# Nanobody substitutions against a Spirochaetaceae copper chaperone

The target is a copper chaperone from a Spirochaetaceae bacterium, possibly a single domain of it.

Target sequence: MGLFAKKKSRMLLTVPEMSCGHCEAKIQTLLGALPQVKEVKADSKSKIATLTLEQDAEPSLESISEALSGSGYSAQPKA

Starting nanobody binder, numbered sequentially along the chain like the target: QVQLQQSGGGLVQAGGSLRLSCAASGRSFSIYPLGWFRQAPGKEREFVGGIIFRGGITTYADSVRGRFTISRDDAKATVYLQMNSLKPEDTAVYYCATVELDPSEGFGRVERIWGQGTQVTVSS

Computed backbone of the complex, before any changes:
Amino acid sequence: MGLFAKKKSRMLLTVPEMSCGHCEAKIQTLLGALPQVKEVKADSKSKIATLTLEQDAEPSLESISEALSGSGYSAQPKA
Amino acid sequence: QVQLQQSGGGLVQAGGSLRLSCAASGRSFSIYPLGWFRQAPGKEREFVGGIIFRGGITTYADSVRGRFTISRDDAKATVYLQMNSLKPEDTAVYYCATVELDPSEGFGRVERIWGQGTQVTVSS
């Protein structure tokens, strides 16, 4: 058993308003447009969006809020 | 469909400056984010900095913060990367990338549209 520590950076957000599959797709599109974000997986059941980030790149909460502006969705860091 | 045309690279001595340009054709430029990335030989692509949305929020990788500045000229549909205090470690091919969103295409996975790349070489 080896020590494996090398993983891509991730950011987890709670999105309380995400209630269905159409919500998942919209969240993935809006947050996926951020330049620091490689991929977004949104799960309406848990209401969590998981952002896979470019190496050593983390979007600010301001950037995330702006990406969602006018959409009806809000996001907060899960930790 | 938006297309990105890059210019402004070249060879410069350490400590010097260059300005890269990324010009877009299309209408999505001012409301969609644009990122700068770079890839040195034998390394994976890395994020350099970006400018997002109508508010013009800029963000930078730690390795370039304080040295690189992103600005935008909406009338020319062009984003600039001003690179100051250049180091040999900044040597790479630099790419700009954006996302064109079309609601008629549906929502889901977002694919980036990339510029052609611009070589920057910083000699000691």
């Amino acid at each position: 058993m080896g020590l494996f520590a090398k993983k891509k950076s991730r950011m987890l957000l709670t999105v309380p308003e995400m209630s269905c599959g159409h919500c998942e797709a919209k969240i993935q599109t809006l947050l996926g447009a951020l330049p620091q974000v490689k991929e977004v997986k949104a799960d309406s059941k848990s209401k969590i969006a998981t952002l896979t980030l470019e190496q050593d790149a983390e979007p600010s909460l301001e950037s995330i809020s702006e990406a969602l502006s006018g959409s009806g969705y809000s996001a907060q860091p899960k930790a | 469909q938006v297309q990105l045309q890059q210019s402004g690279g070249g060879l410069v001595q350490a400590g010097g400056s260059l300005r890269l340009s990324c010009a877009a054709s299309g209408r999505s430029f001012s409301i969609y984010p644009l990122g700068w990335f770079r890839q040195a030989p034998g390394k994976e692509r890395e994020f350099v900095g970006g400018i997002i949305f109508r508010g013009g929020i800029t963000t930078y990788a730690d390795s370039v913060r304080g040295r690189f500045t992103i600005s935008r000229d909406d009338a020319k549909a062009t984003v600039y990367l001003q690179m100051n205090s250049l180091k040999p470690e900044d040597t790479a091919v630099y790419y700009c990338a954006t996302v064109e969103l079309d609601p008629s295409e549906g929502f889901g996975r977002v694919e980036r549209i990339w510029g052609q790349g611009t070589q920057v070489t910083v000699s000691s």

All structures and binding outcomes here are computational predictions, and none comes from an assay.

## Mutant 1: G35→L/F107→W

The starting design is the first incumbent. Its G35, in CDR1, grazes target P35, while its F107, in CDR3, rests against target A25, K26 and T29. Under these substitutions, predicted affinity falls steeply.

The mutant has no reliable placement on the target. Both residues grow, so crowding is plausible, but either could be responsible.

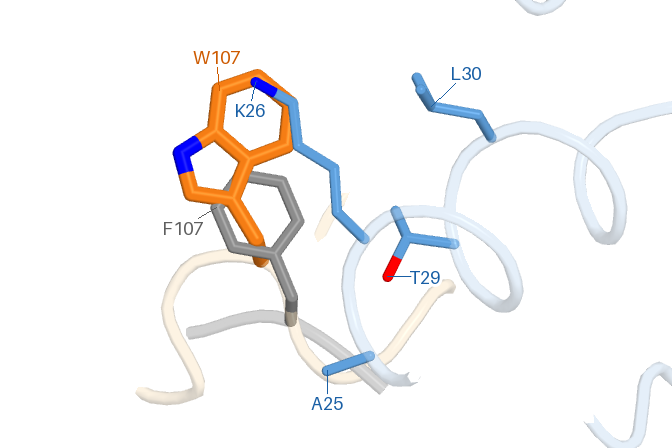
F107→W beside target A25, K26, T29 and L30, overlaid on the incumbent's pose, with the old side chain gray, the new one orange and target residues blue. Here and below, any dashes link polar atoms that lie close in one sampled model; only those that persist from model to model count as bonds in the text.

## Mutant 2: F53→W/R109→K

Binder F53, in CDR2, lies against target L34, E66 and A67. R109, in CDR3, has no lasting partner. The pair makes predicted binding essentially no different, and the incumbent stays.

Binder W53 only brushes target L30, A33 and E66, and K109 skims target T29. Close packing by the phenylalanine appears dispensable.

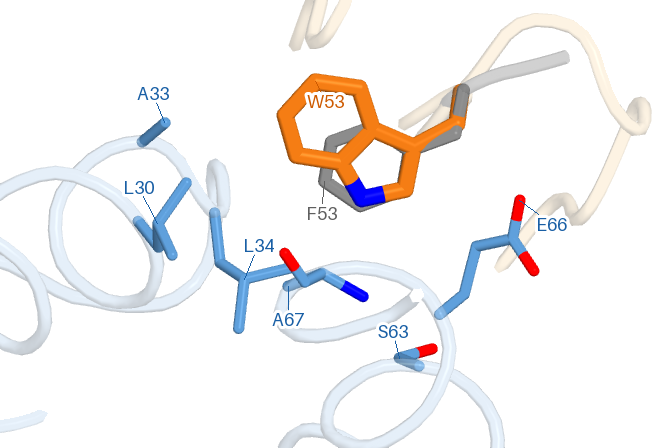
F53→W with target L30, A33, L34, S63, E66 and A67.

## Mutant 3: I57→R/R112→M

Binder I57, in CDR2, leans on target E62 and E66. R112, in CDR3, hydrogen-bonds to the backbone of target P35 and V37 and forms a salt bridge with target E54. Predicted affinity after these substitutions is greatly reduced.

No dependable pose emerges. Methionine can reproduce neither arginine's charge nor its hydrogen bonds, a likely cost, though the change at 57 may contribute.

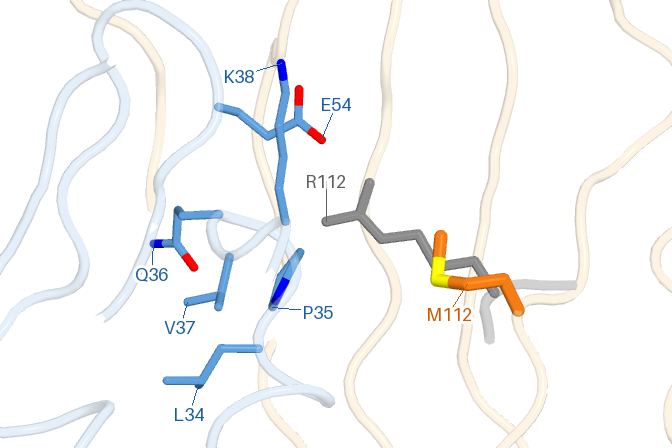
R112→M overlaid on the incumbent's pose, near target P35, V37 and E54.

## Mutant 4: G35→A/F53→W

Binder G35 makes only glancing contact with target P35, and F53 sits against target L34, E66 and A67. The binder with both substitutions should bind far less avidly than the incumbent.

Its position on the target is uncertain. Because W53 is tolerated in mutant 2, suspicion falls on binder position 35, where even a methyl group may be too much.

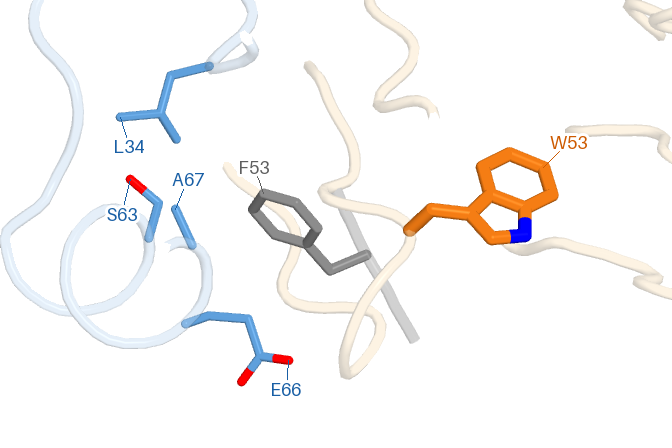
F53→W beside target L34, S63, E66 and A67.

## Mutant 5: L34→Y/G35→V

Binder L34 and G35, neighbors in CDR1, each touch target P35 lightly. Following their replacement, the complex shows severely impaired binding in the prediction.

There is no trustworthy pose to inspect. With so little direct contact to lose, the larger side chains may instead disturb the nanobody's own packing beneath its loops.

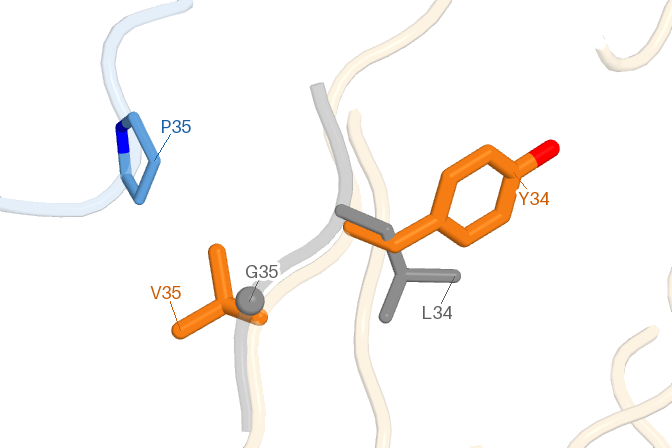
Binder L34→Y/G35→V next to target P35.

## Mutant 6: R54→K/V99→I/L101→V

Binder R54, in CDR2, just reaches target E66 and S69. In CDR3, V99 meets target A33 and L101 meets target T29. Under these substitutions, computed affinity drops sharply.

The docking is unresolved. Each exchange preserves charge or hydrophobicity, so shape may be the issue, perhaps where CDR3 fits against the target helix.

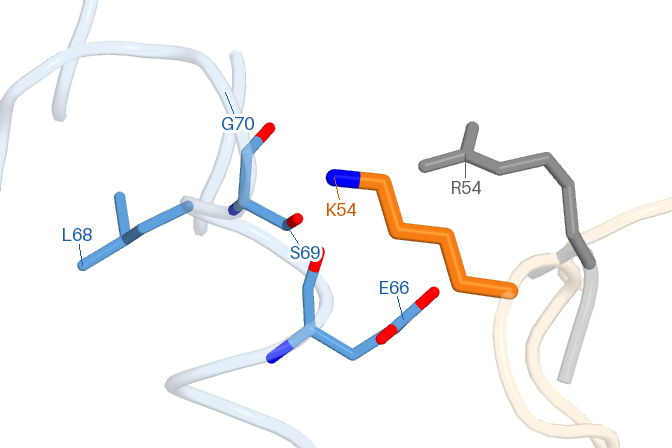
R54→K overlaid on the incumbent's pose, near target E66, L68, S69 and G70.

## Mutant 7: G35→E/F107→L

Binder G35 sits at the edge of target P35, and F107 covers target A25, K26 and T29. These substitutions make predicted binding much weaker.

No convincing complex results. Leucine, alanine, valine and now glutamate at binder position 35 all accompany large losses. A lack of room for any side chain would explain them all, although none comes alone.

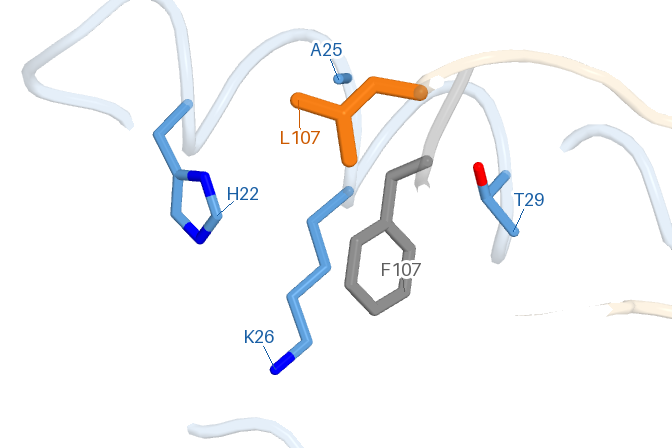
F107→L with target H22, A25, K26 and T29.

## Mutant 8: I57→T/V99→G/L101→P

Binder I57 contacts target E62 and E66, V99 contacts target A33, and L101 contacts target T29. Modelled affinity after the three substitutions is reduced.

The mutant's placement is unreliable. Each change removes nonpolar surface, and glycine and proline could also reshape CDR3, so the cause cannot be narrowed to one residue.

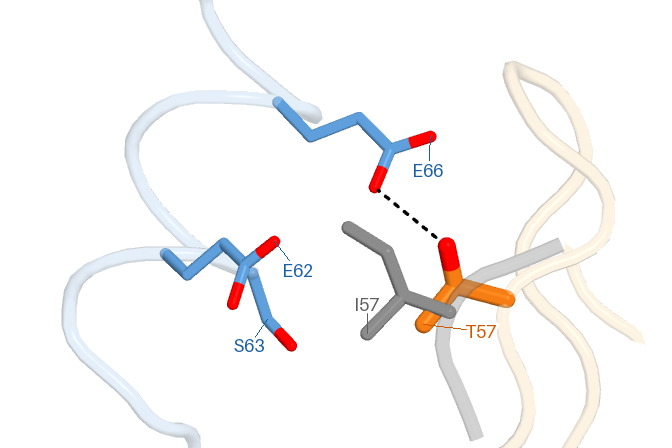
I57→T beside target E62, S63 and E66.

## Mutant 9: I52→N/G108→T/R112→I

Binder I52, in CDR2, nestles against target L34 and P35. The backbone of G108, in CDR3, hydrogen-bonds to target A25 and T29, while R112 engages target P35, V37 and E54. This mutant should bind much less avidly than the incumbent.

No pose can be trusted. Asparagine is a poor chemical match for a hydrophobic patch, and isoleucine cannot supply arginine's polar bonds. Either could matter, as could branching at 108.

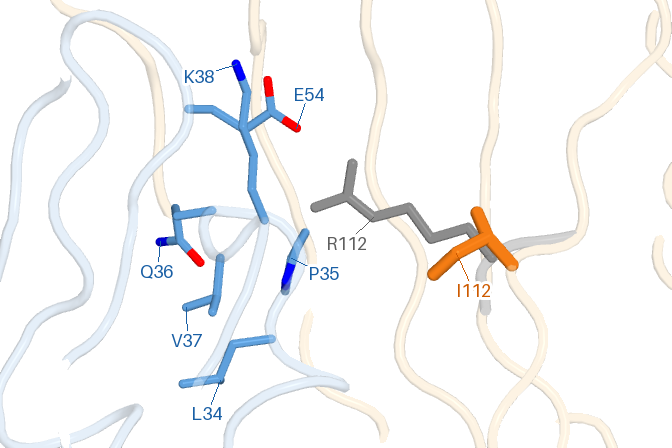
R112→I overlaid on the incumbent's pose, near target P35, V37 and E54.

## Mutant 10: P33→M/F53→N/G108→V

Binder P33, in CDR1, rests on target A33 and P35. F53 adjoins target L34, E66 and A67, and G108 bonds through its backbone to target A25 and T29. Following these substitutions, the complex shows impaired predicted binding.

The new contacts cannot be assigned with confidence. Valine, like threonine, branches close to the backbone and might strain CDR3, but all three binder loops change at once.

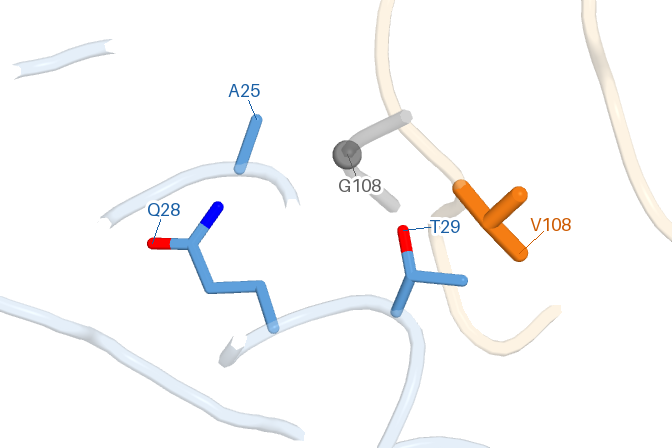
G108→V with target A25, Q28 and T29.

## Mutant 11: I52→L/T59→M

In the binder's CDR2, I52 lies on target L34 and P35, and T59 hydrogen-bonds to target Q36. Under these substitutions, predicted affinity rises, and this mutant becomes the incumbent.

Binder L52 keeps contact with target L34 and reaches target S63 and E66. M59 trades the hydrogen bond for packing against target P35 and Q36, while binder G108 loses its bond to target A25. Better nonpolar coverage seems to outweigh the lost bonds, though the two substitutions cannot be credited separately.

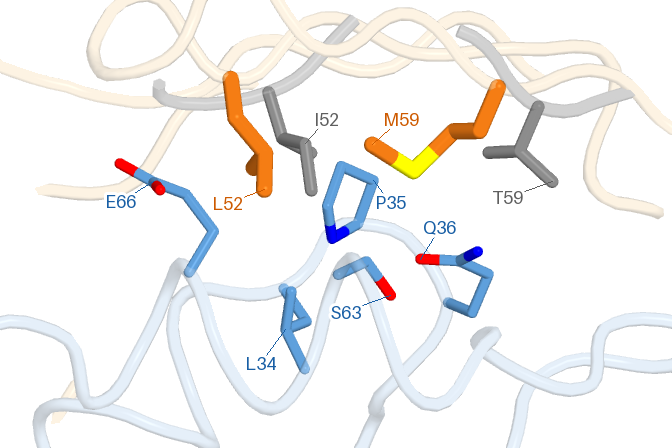
I52→L/T59→M against target L34, P35, Q36, S63 and E66.

## Mutant 12: R54→K/G108→Q

In the new incumbent, binder R54 hydrogen-bonds to the backbone of target E66 and S69 and pairs with the charge of E66. The G108 backbone bonds to target T29. The substitutions make computed binding about the same, so neither is kept.

Neither K54 nor Q108 holds a persistent contact, but binder framework residue F47 gains a backbone hydrogen bond to target Q55. The lost bonds may be inessential or offset by that gain. Tolerance of K54 here suggests that the CDR3 changes drive the loss in mutant 6.

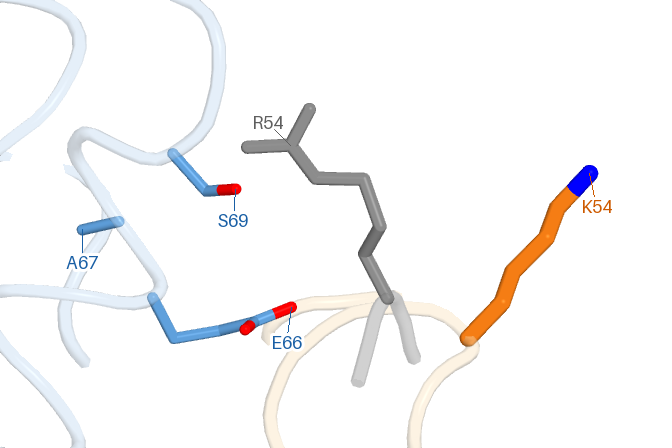
R54→K near target E66, A67 and S69.

## Mutant 13: G106→R/G108→E

In the binder's CDR3, G106 has no regular partner, and G108 makes its backbone bond to target T29. Predicted affinity after these substitutions is improved, and both enter the incumbent.

R106 merely brushes target H22, and E108 grazes target T29. Binder E46 now contacts target Q55, and the F47 backbone bond to Q55 appears here too. These contacts do not clearly explain the gain. Replacing flexible glycines might steady the loop.

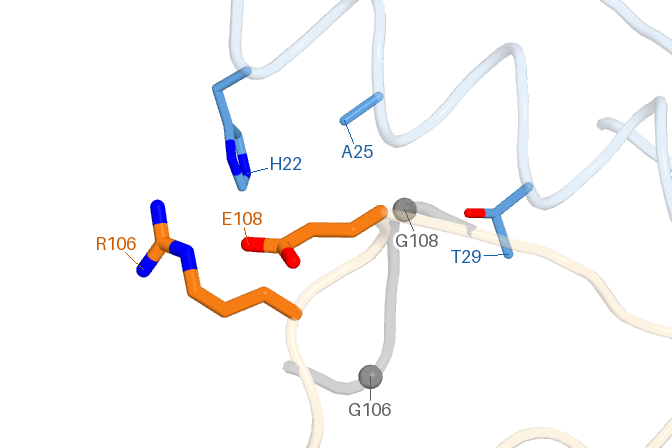
G106→R/G108→E beside target H22, A25 and T29.

## Mutant 14: L34→Y/F107→N/R109→S

Binder L34 lightly touches target P35, F107 lies against target A25, K26 and T29, and R109 has no stable contact. The mutant is expected to bind far less avidly than the incumbent.

Binder Y34 still skims target P35, N107 only grazes target Q28, and S109 remains unengaged. In the framework, F37 loses target P35, and E46 and F47 lose their links to target Q55. Removing the aromatic ring may loosen CDR3, but Y34, shared with mutant 5, is also suspect.

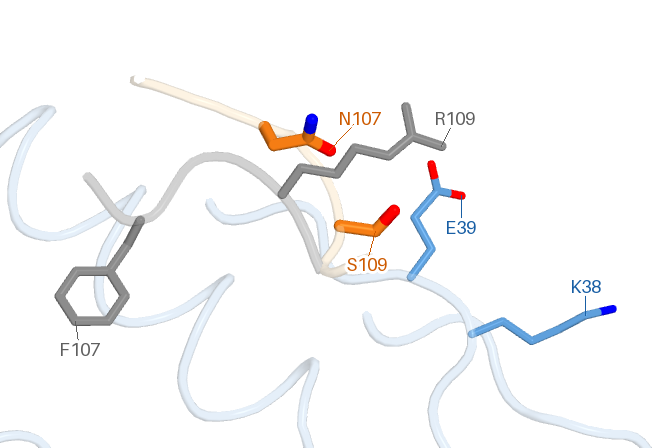
F107→N/R109→S near target K38 and E39, with the incumbent overlaid on the mutant's pose.

## Mutant 15: Y32→Q/P33→S

In the binder's CDR1, Y32 makes no consistent contact, and P33 rests on target A33 and P35. Following these substitutions, the complex shows roughly unchanged predicted binding, and the incumbent stays.

Q32 settles against target A33, while S33 hydrogen-bonds to that residue's backbone and retains contact with target P35. Binder R54 gains packing and a hydrogen bond at target S69. L52 exchanges target L34 and S63 for A67, and binder F37 loses target P35. Gains and losses apparently cancel.

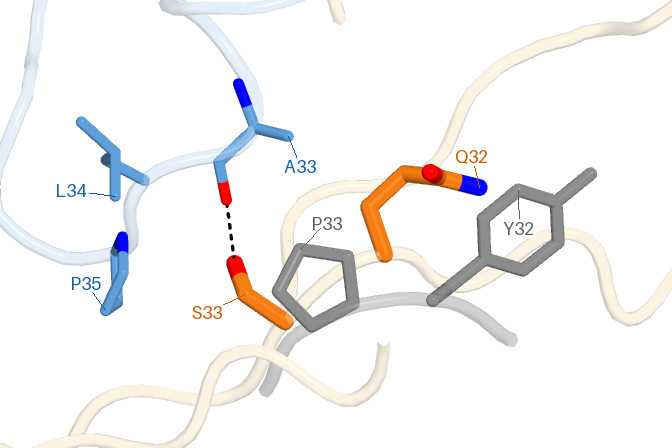
Binder Y32→Q/P33→S with target A33, L34 and P35.

## Mutant 16: Y32→Q/E108→G/V110→L

Binder Y32 has no steady partner. In CDR3, E108 grazes target T29 and V110 rests against it. Under these substitutions, modelled affinity moves upward, making this mutant the incumbent.

Q32 lightly touches target A33, the restored G108 regains its backbone bond to target T29, and L110 spans target T29, G32 and A33. Binder R54 gains a hydrogen bond to the backbone of target E66, while R112 loses the one to target P35. Leucine's longer reach along the helix is a plausible benefit, though it is not isolated. The gain without E108 also suggests that R106 is the more useful change in mutant 13.

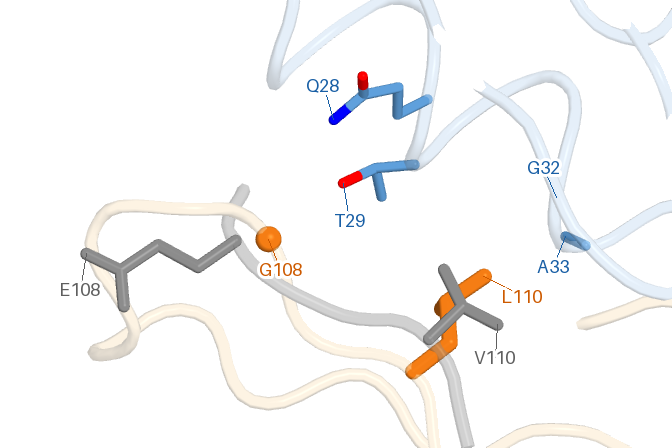
E108→G/V110→L against target Q28, T29, G32 and A33.

## The final design

Mutant 16 is the best design overall, carrying Y32→Q/I52→L/T59→M/G106→R/V110→L relative to the start. It is predicted to bind far better than the starting nanobody, with moderate confidence in the modelled interface.

Final sequence: QVQLQQSGGGLVQAGGSLRLSCAASGRSFSIQPLGWFRQAPGKEREFVGGILFRGGITMYADSVRGRFTISRDDAKATVYLQMNSLKPEDTAVYYCATVELDPSERFGRLERIWGQGTQVTVSS

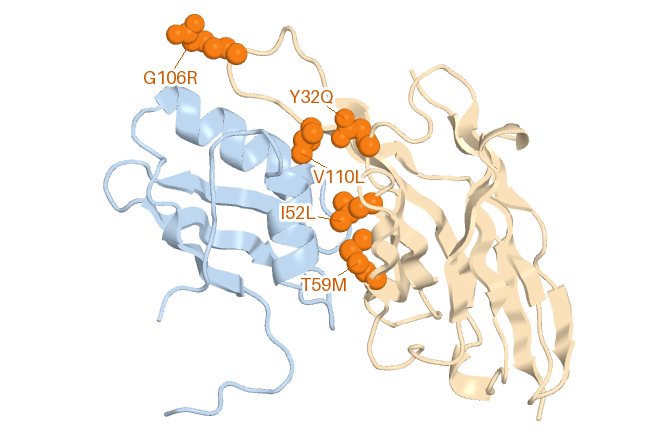
The final complex, with the target pale blue, the binder pale orange and side chains that differ from the start shown as orange spheres.

## What this target wants from a binder

The predictions favor nonpolar coverage of the target's T29–P35 stretch. Binder L110 and V99 lie along the helix at target T29, G32 and A33, with the G108 backbone bonded to T29. Binder P33, F37, F47 and M59 surround target P35. Aliphatic L52 meets target L34 and S63, and I57 meets target E62 and E66.

Around this patch, the models favor positively charged, hydrogen-bonding side chains. Binder R45 pairs with target E54, R54 engages target E66 and S69, and R112 bonds to the backbone of target V37. Both nonpolar replacements of R112 accompany large predicted losses, whereas lysine at binder 54 can be tolerated. R106 is worth retaining, although its role is unclear.

The predictions argue against any side chain at binder 35, tyrosine at binder 34, replacing V99 and L101 together and, more tentatively, threonine or valine at binder 108. They also favor keeping F107, even though it is not among the final design's main contacts. Every mutant combines substitutions, so these preferences are inferred from patterns, with the case for glycine at binder 35 the best supported.